Student: A bulky tryptophan sits beside small alanines in one helix of this site, which belongs to a STAS domain-containing protein from Xanthomonadaceae. A minibinder of 82 residues is set against it.

The target sequence is: MDTVTLQSDLGIESSAGLKDMLATHVAVDAPLAVDGAGVQRVHTASLQVLAAWWQARTLHARETRWAEIGEPLRAAVRTLGLDSALAITDAPAHPTSPMERTP

The starting binder is: MKFRIVEKLEKLPMSFENVAWLVDNYEEAKEFSEILLEVFEEELGVPKSYIEAILVRKDGDNYYARLVKKDGTKGNYRFEKQ

Predicted structure:
Amino acid sequence: MDTVTLQSDLGIESSAGLKDMLATHVAVDAPLAVDGAGVQRVHTASLQVLAAWWQARTLHARETRWAEIGEPLRAAVRTLGLDSALAITDAPAHPTSPMERTP
Amino acid sequence: MKFRIVEKLEKLPMSFENVAWLVDNYEEAKEFSEILLEVFEEELGVPKSYIEAILVRKDGDNYYARLVKKDGTKGNYRFEKQ
Repeated sequence: MDTVTLQSDLGIESSAGLKDMLATHVAVDAPLAVDGAGVQRVHTASLQVLAAWWQARTLHARETRWAEIGEPLRAAVRTLGLDSALAITDAPAHPTSPMERTP
Repeated sequence: MKFRIVEKLEKLPMSFENVAWLVDNYEEAKEFSEILLEVFEEELGVPKSYIEAILVRKDGDNYYARLVKKDGTKGNYRFEKQ
């Protein structure tokens, strides 16, 4: 199974690169695993890129799953209400990661 | 530029192509979110200090946002440019 590994800093400066990298995988028919364990910082724009990419794959019945999420990323997803879009059902006990809040 | 809330939505519209606006036009998106601080306070009574995050979208002439409050409650809205 192919794995898409997320970089540690998904700040606003990284959002265009993330979009471009994910675009190369959006139409891959094979199942993809996403490894988010190394993410330490994420801007809301980067998280929305990831969520939109995931939904695009789901619309075309392409399987995407988490290899690992990591607590900082999980906390950001929950804060923004993107759990369902990213197929996440677990709730963190307390958000601990810094998140950039500007769009 | 002025906006008003015209509709409450169950979901924020999201497509991989619509996210391109946010990424490629970040300064416009930031300006819109700053305007929304005033709109949410005026129309919903939500103080700026109680806003955790605003997620923004634009699709043609339609503007959208999710308001995330510090208590974790969320709302999705469509806006009309005045």

What kind of evidence do we have?

Tutor: Every structure and every effect on binding here comes from computation, not experiment. Each mutant is compared with the working design, the best one up to that point.

Student: The binder's Tyr26 lies against the target's Ile12, His43 and Pro103, with hydrogen bonds to His43, Thr102 and the Pro103 backbone. What would you expect Y26M to do to binding?

Tutor: Weaken it, by the prediction. Methionine keeps only the Ile12 contact, and other binder contacts with the target's tail, at Arg101 and Pro103, fall away. Tyrosine probably suits this spot by offering both a ring for packing and a hydroxyl for hydrogen bonding.

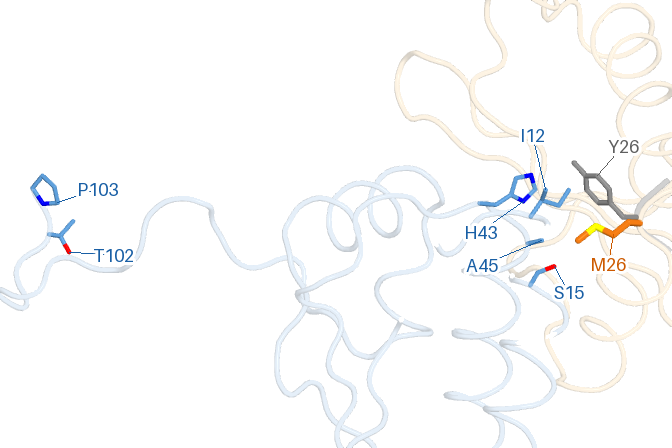
Y26M near the target's Ile12, His43, Thr102 and Pro103, with the old side chain gray, the new one orange and target residues blue. In every panel, a dashed line is a polar contact in that particular model; the text counts only contacts that most of the models share.

Student: The binder's Arg66 hydrogen-bonds to the backbone of the target's Leu80 and Gly81. With R66N, would binding suffer?

Tutor: Yes, it is predicted to. Asparagine makes no lasting target contact, and the binder's Leu22 and Tyr26 let go of the target's Pro103. It is probably too short to reach the backbone carbonyls where that target helix ends.

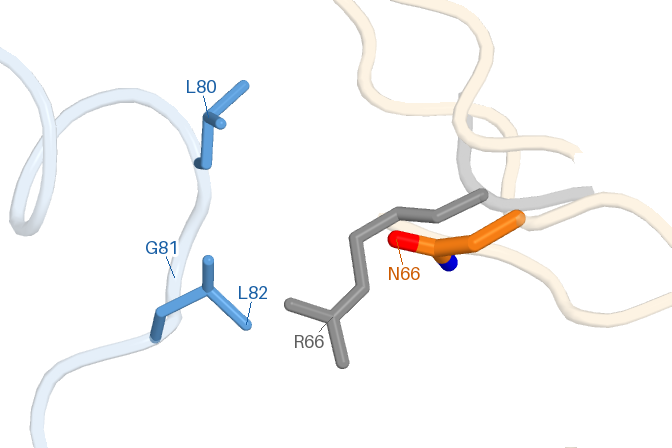
R66N beside the target's Leu80, Gly81 and Leu82.

Student: Leu12, in a binder loop, has no steady contact with the target. Does the L12F mutant bind more tightly or more loosely?

Tutor: More tightly in the model, so it becomes the working design. The ring only grazes the target's Gln48, while some contacts with the target's tail disappear, so the contacts don't explain the gain. Evidently those tail contacts are not all essential.

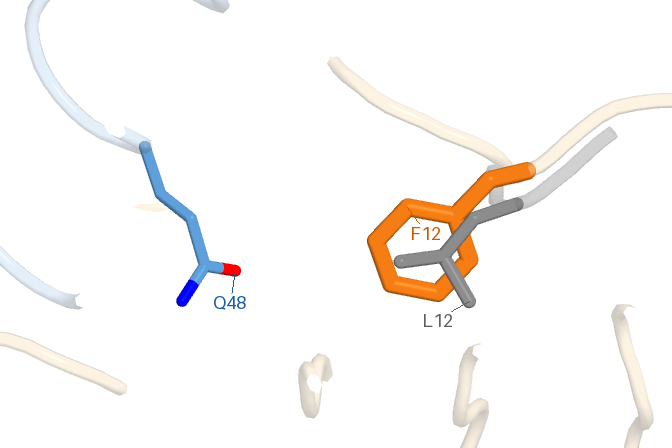
L12F with the target's Gln48.

Student: The binder's Asp24 brushes the target's Lys19, and its Leu55 rests against the target's Gln48 and Leu80. Does D24A/L55F leave the target more firmly bound?

Tutor: No, far less firmly by the prediction, and the binder cannot be placed reliably. Phenylalanine may crowd the space leucine fills, or the lost charge near Lys19 may matter; the pair cannot separate these possibilities.

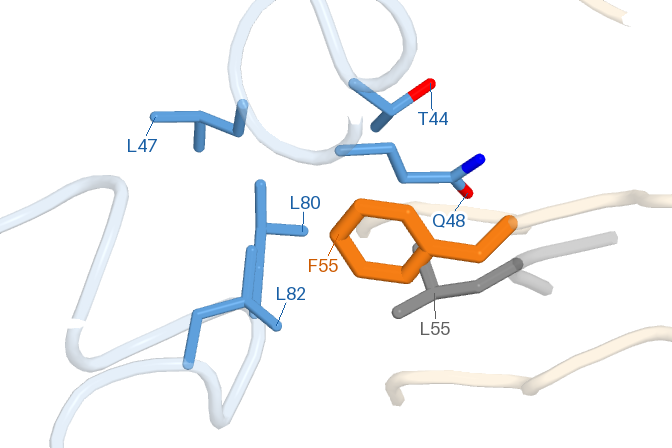
L55F among the target's Thr44, Leu47, Gln48, Leu80 and Leu82.

Student: In the working design, the binder's Glu52 only skims the target's Thr79. Which binds more strongly, E52G or the working design?

Tutor: The working design, by a wide predicted margin; the mutant has no trustworthy placement. So light a contact hardly explains that. Glycine may loosen the strand that also carries Leu55, and it rules out the salt bridge to the target's Arg101 seen in the starting design.

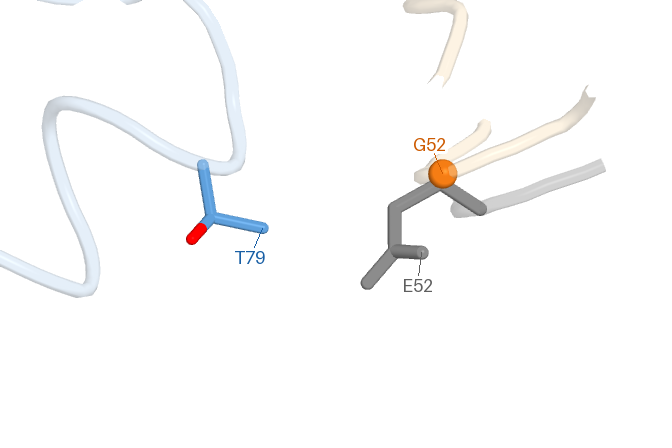
E52G next to the target's Thr79.

Student: The binder's Val68 lightly touches the target's Thr79 and Leu80. What happens to binding with V68I?

Tutor: It likely goes down. Isoleucine settles against Leu80, but the binder's Met14 loses the target's Ala52. Perhaps the extra methyl group nudges the binder out of position.

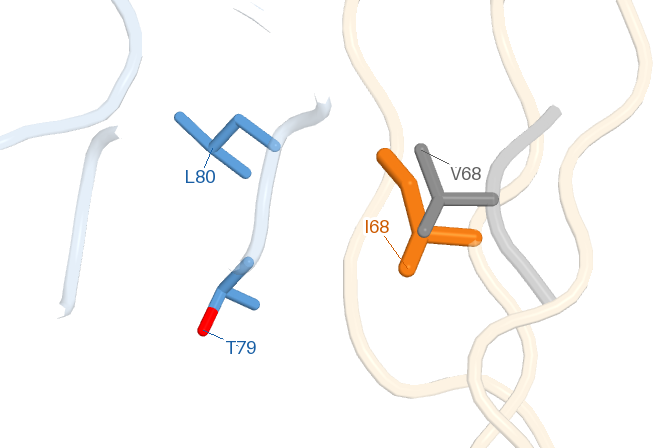
V68I facing the target's Thr79 and Leu80.

Student: Back at the binder's Arg66, with its bonds to the target's Leu80 and Gly81 backbone, what would you expect from R66W?

Tutor: Much weaker predicted binding. Tryptophan keeps the Leu80 hydrogen bond but not the one to Gly81; the binder's Val68 gains contact with Leu80 while its Lys74 loses it. A rigid, neutral ring seems a poor substitute for arginine's charged fan of donors.

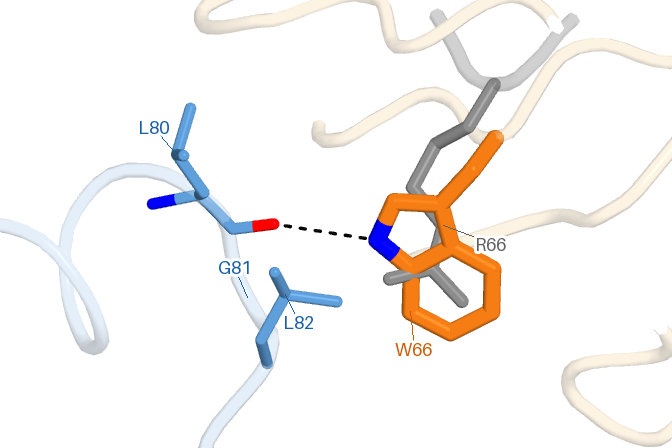
R66W alongside the target's Leu80, Gly81 and Leu82.

Student: If R66Q replaced that same backbone-bonding arginine, would binding suffer?

Tutor: Yes, severely in the prediction, and no dependable bound arrangement emerges. Asparagine, tryptophan and glutamine can all donate hydrogen bonds, so that alone seems insufficient. Arginine's reach and positive charge probably suit the partly negative end of a helix.

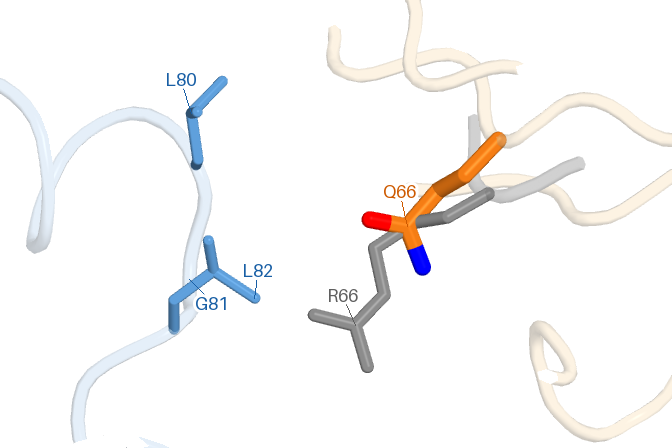
R66Q with the target's Leu80, Gly81 and Leu82.

Student: The binder's Met14 nestles against the target's Ala51, Ala52 and Leu82, and Val68 grazes the target's Thr79 and Leu80. Does M14W/V68Y bind more tightly or more loosely?

Tutor: Far more loosely, as modelled, with the binder's position left uncertain. Both changes add large rings where room may be limited, but neither can be blamed individually.

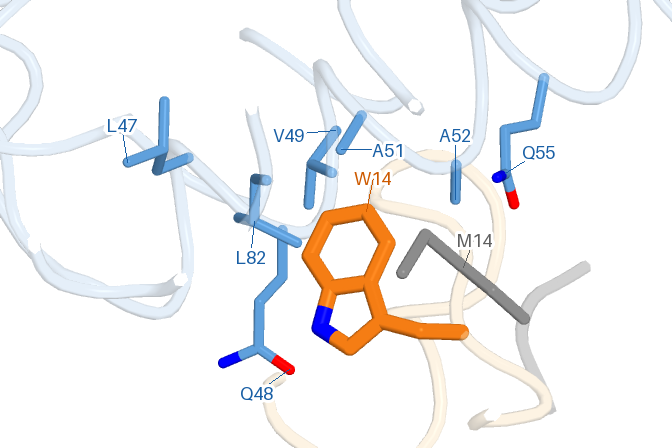
M14W, laid onto the earlier design's pose, among the target's Gln48, Ala51, Ala52, Gln55 and Leu82.

Student: Does L55Q, at the binder leucine lying against the target's Gln48 and Leu80, hold the target more firmly?

Tutor: No, the predicted hold is far weaker, and the complex can't be modelled with confidence. This time position 55 changes alone. A polar amide is probably costly against the greasy Leu80, which leucine covers well.

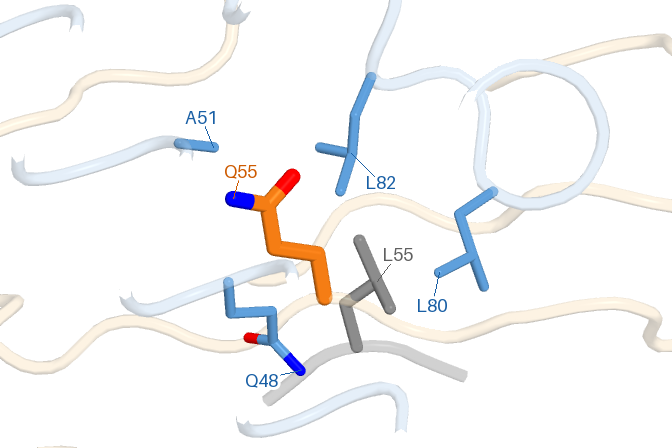
L55Q near the target's Gln48, Ala51, Leu80 and Leu82.

Student: The binder's Asn25 makes no regular target contact, while its Lys74 leans on the target's Leu80 and Gly81. How does N25Y/K74L rank against the working design?

Tutor: The mutant is predicted to be stronger, and both changes carry forward. Tyr25 still has no steady partner, Leu74 lightly meets the target's Thr79, Leu80 and Gly81, and the binder's Val68 now sits against Leu80. More nonpolar surroundings for Leu80 may help, but the credit belongs to the pair.

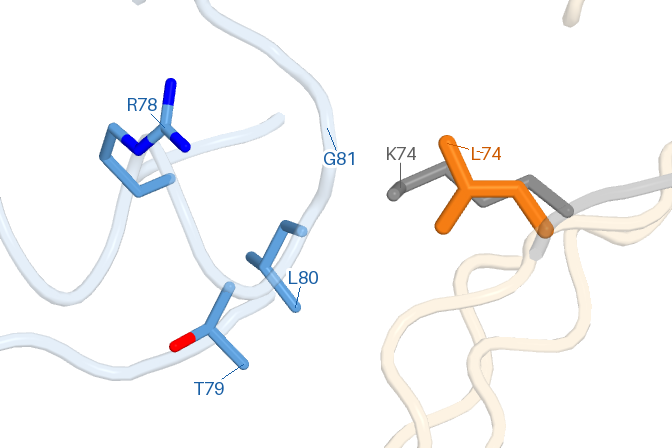
K74L by the target's Arg78, Thr79, Leu80 and Gly81.

Student: The binder's Met14 still covers the target's Ala51, Ala52 and Leu82, and its Phe79 has no steady target contact. What happens with M14I/F79L?

Tutor: Binding is expected to fall. Ile14 keeps the alanines but misses Leu82, and the binder's Leu79 makes no lasting contact either. Methionine's flexible reach may matter, though the change at 79 could instead disturb the binder's own fold.

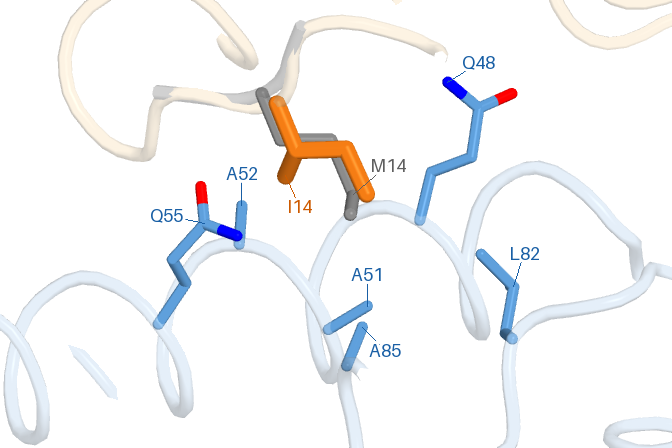
M14I amid the target's Gln48, Ala51, Ala52, Leu82 and Ala85.

Student: The binder's Leu22 presses against the target's Ala45 and Gln48. What would L22Q do to the strength of binding?

Tutor: Probably weaken it. Glutamine only skims those residues and the target's Ile12. The binder's Tyr26 loses its hydrogen bond to the target's His43, although Asp24 gains a salt bridge to the target's Lys19. Snug nonpolar packing seems worth more here than that new charge pair.

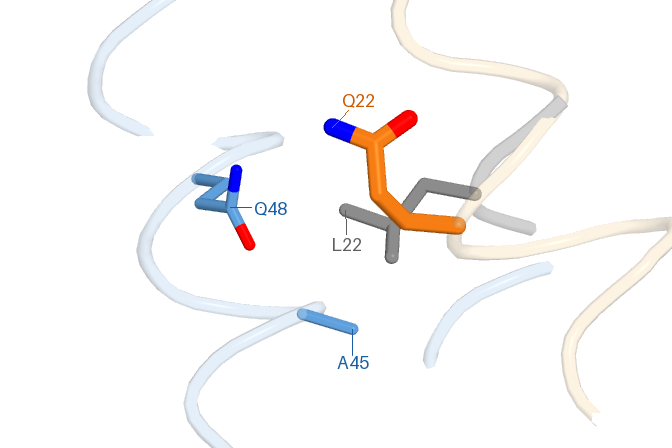
L22Q facing the target's Ala45 and Gln48.

Student: The binder's Phe16 sits among the target's Lys19, Leu22, Ala23, Val26, Ala52 and the tryptophan, Trp53. Would F16Y hurt binding?

Tutor: Yes, according to the prediction. Tyrosine hydrogen-bonds to the backbone of Lys19 and Ala23 and reaches the target's Ala56, but no longer packs with its Leu22 or Lys19. The hydroxyl may shift the ring in a mostly nonpolar pocket, costing more than the new bonds repay.

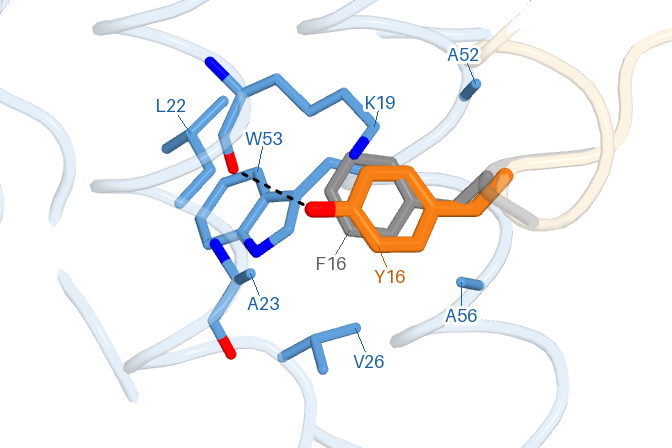
F16Y among the target's Lys19, Leu22, Ala23, Val26, Ala52, Trp53 and Ala56.

Student: The binder's Arg57 began with a hydrogen bond to the target's Gln48, but has no steady contact in the working design. Is R57M a tighter or looser binder?

Tutor: Tighter, the model says, and it becomes the working design. Methionine just brushes Gln48, too little to explain the gain. Removing an unpartnered charge near the interface may help.

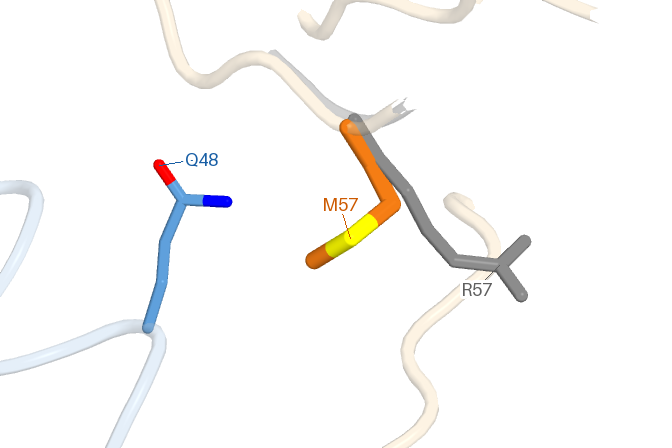
R57M beside the target's Gln48.

Student: The binder's Asp24 makes only glancing contact with the target's Lys19. Does D24E bind the target more firmly?

Tutor: No, about as firmly in the prediction, so Asp24 stays. The longer glutamate forms a salt bridge with Lys19, but such a pair probably gains little where water competes for both charges.

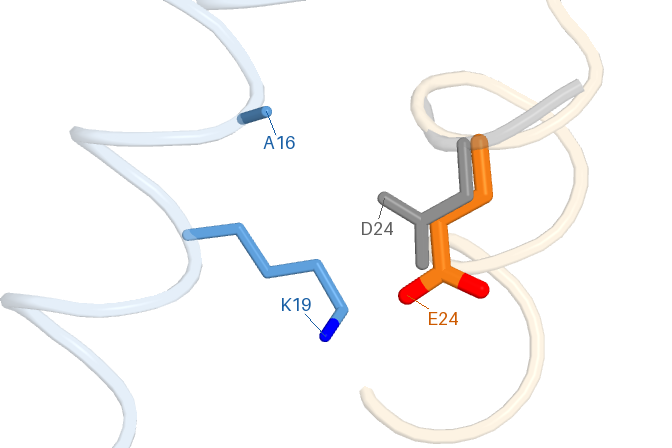
D24E near the target's Ala16 and Lys19.

Student: The binder's Val23 rests on the target's Ser15, Ala16 and Lys19, and its Ala53 grazes the target's Thr44 and Leu80. Which is stronger, V23I/A53W or the working design?

Tutor: Neither; they are predicted to be about equal, and the changes are dropped. Ile23 adds the target's Val49, the new tryptophan spreads over the target's Thr44, Leu80, Met99, Glu100 and Arg101, and the binder's Met14 picks up the target's Gln48. But the binder's Tyr26 loses the target's His43 entirely, so gains and losses may cancel.

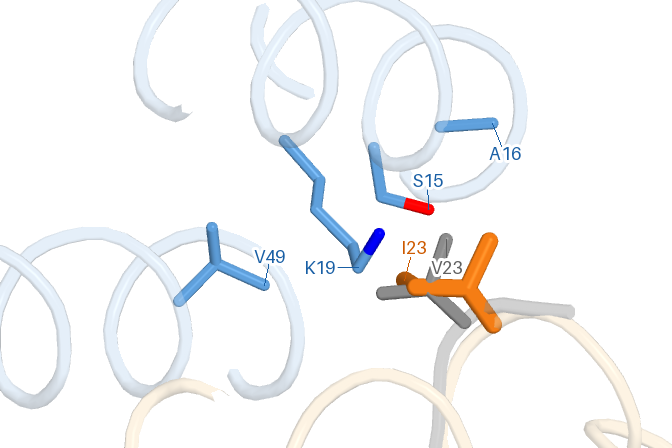
V23I against the target's Ser15, Ala16, Lys19 and Val49.

Student: Which design comes out best overall?

Tutor: The one carrying L12F/N25Y/R57M/K74L. It is predicted to bind far better than the start, with a confidently modelled interface.

Its sequence is: MKFRIVEKLEKFPMSFENVAWLVDYYEEAKEFSEILLEVFEEELGVPKSYIEAILVMKDGDNYYARLVKKDGTLGNYRFEKQ

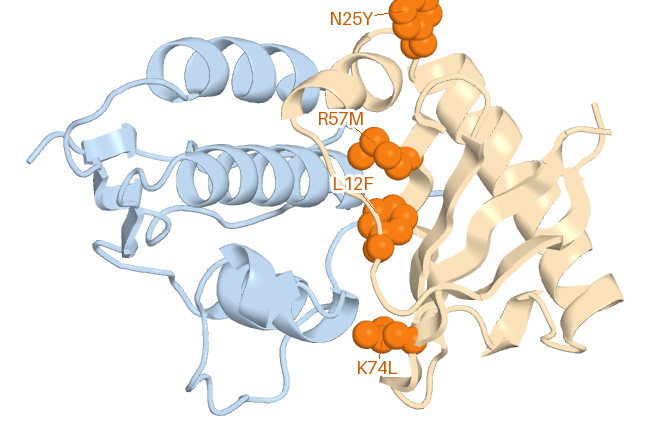
The final complex, with the target pale blue, the binder pale orange and side chains that differ from the start as orange spheres.

Student: So what does this target want from a binder?

Tutor: The predictions favor a nonpolar core of closely fitted side chains. On the binder, that means Phe16 in the pocket by the target's Trp53, Leu22 over Ala45 and Gln48, and Leu55 against Leu80. Met14, reaching the target's Ala51 and Leu82, also looks worth keeping, though it is never changed alone. The favored polar anchors are Tyr26, bonded to the target's His43, and Arg66, bonded to the Leu80 and Gly81 backbone. Glu52, paired with the target's Arg101 in the final model, is much preferred to glycine.

The predicted gains come from more hydrophobic residues at the margins: Phe12, Met57, and Tyr25 with Leu74. The predictions argue against adding polar groups at binder positions 16, 22 and 55, replacing Arg66 or enlarging Val68, and against assuming that an extra hydrogen bond, salt bridge or patch of contact will improve the design.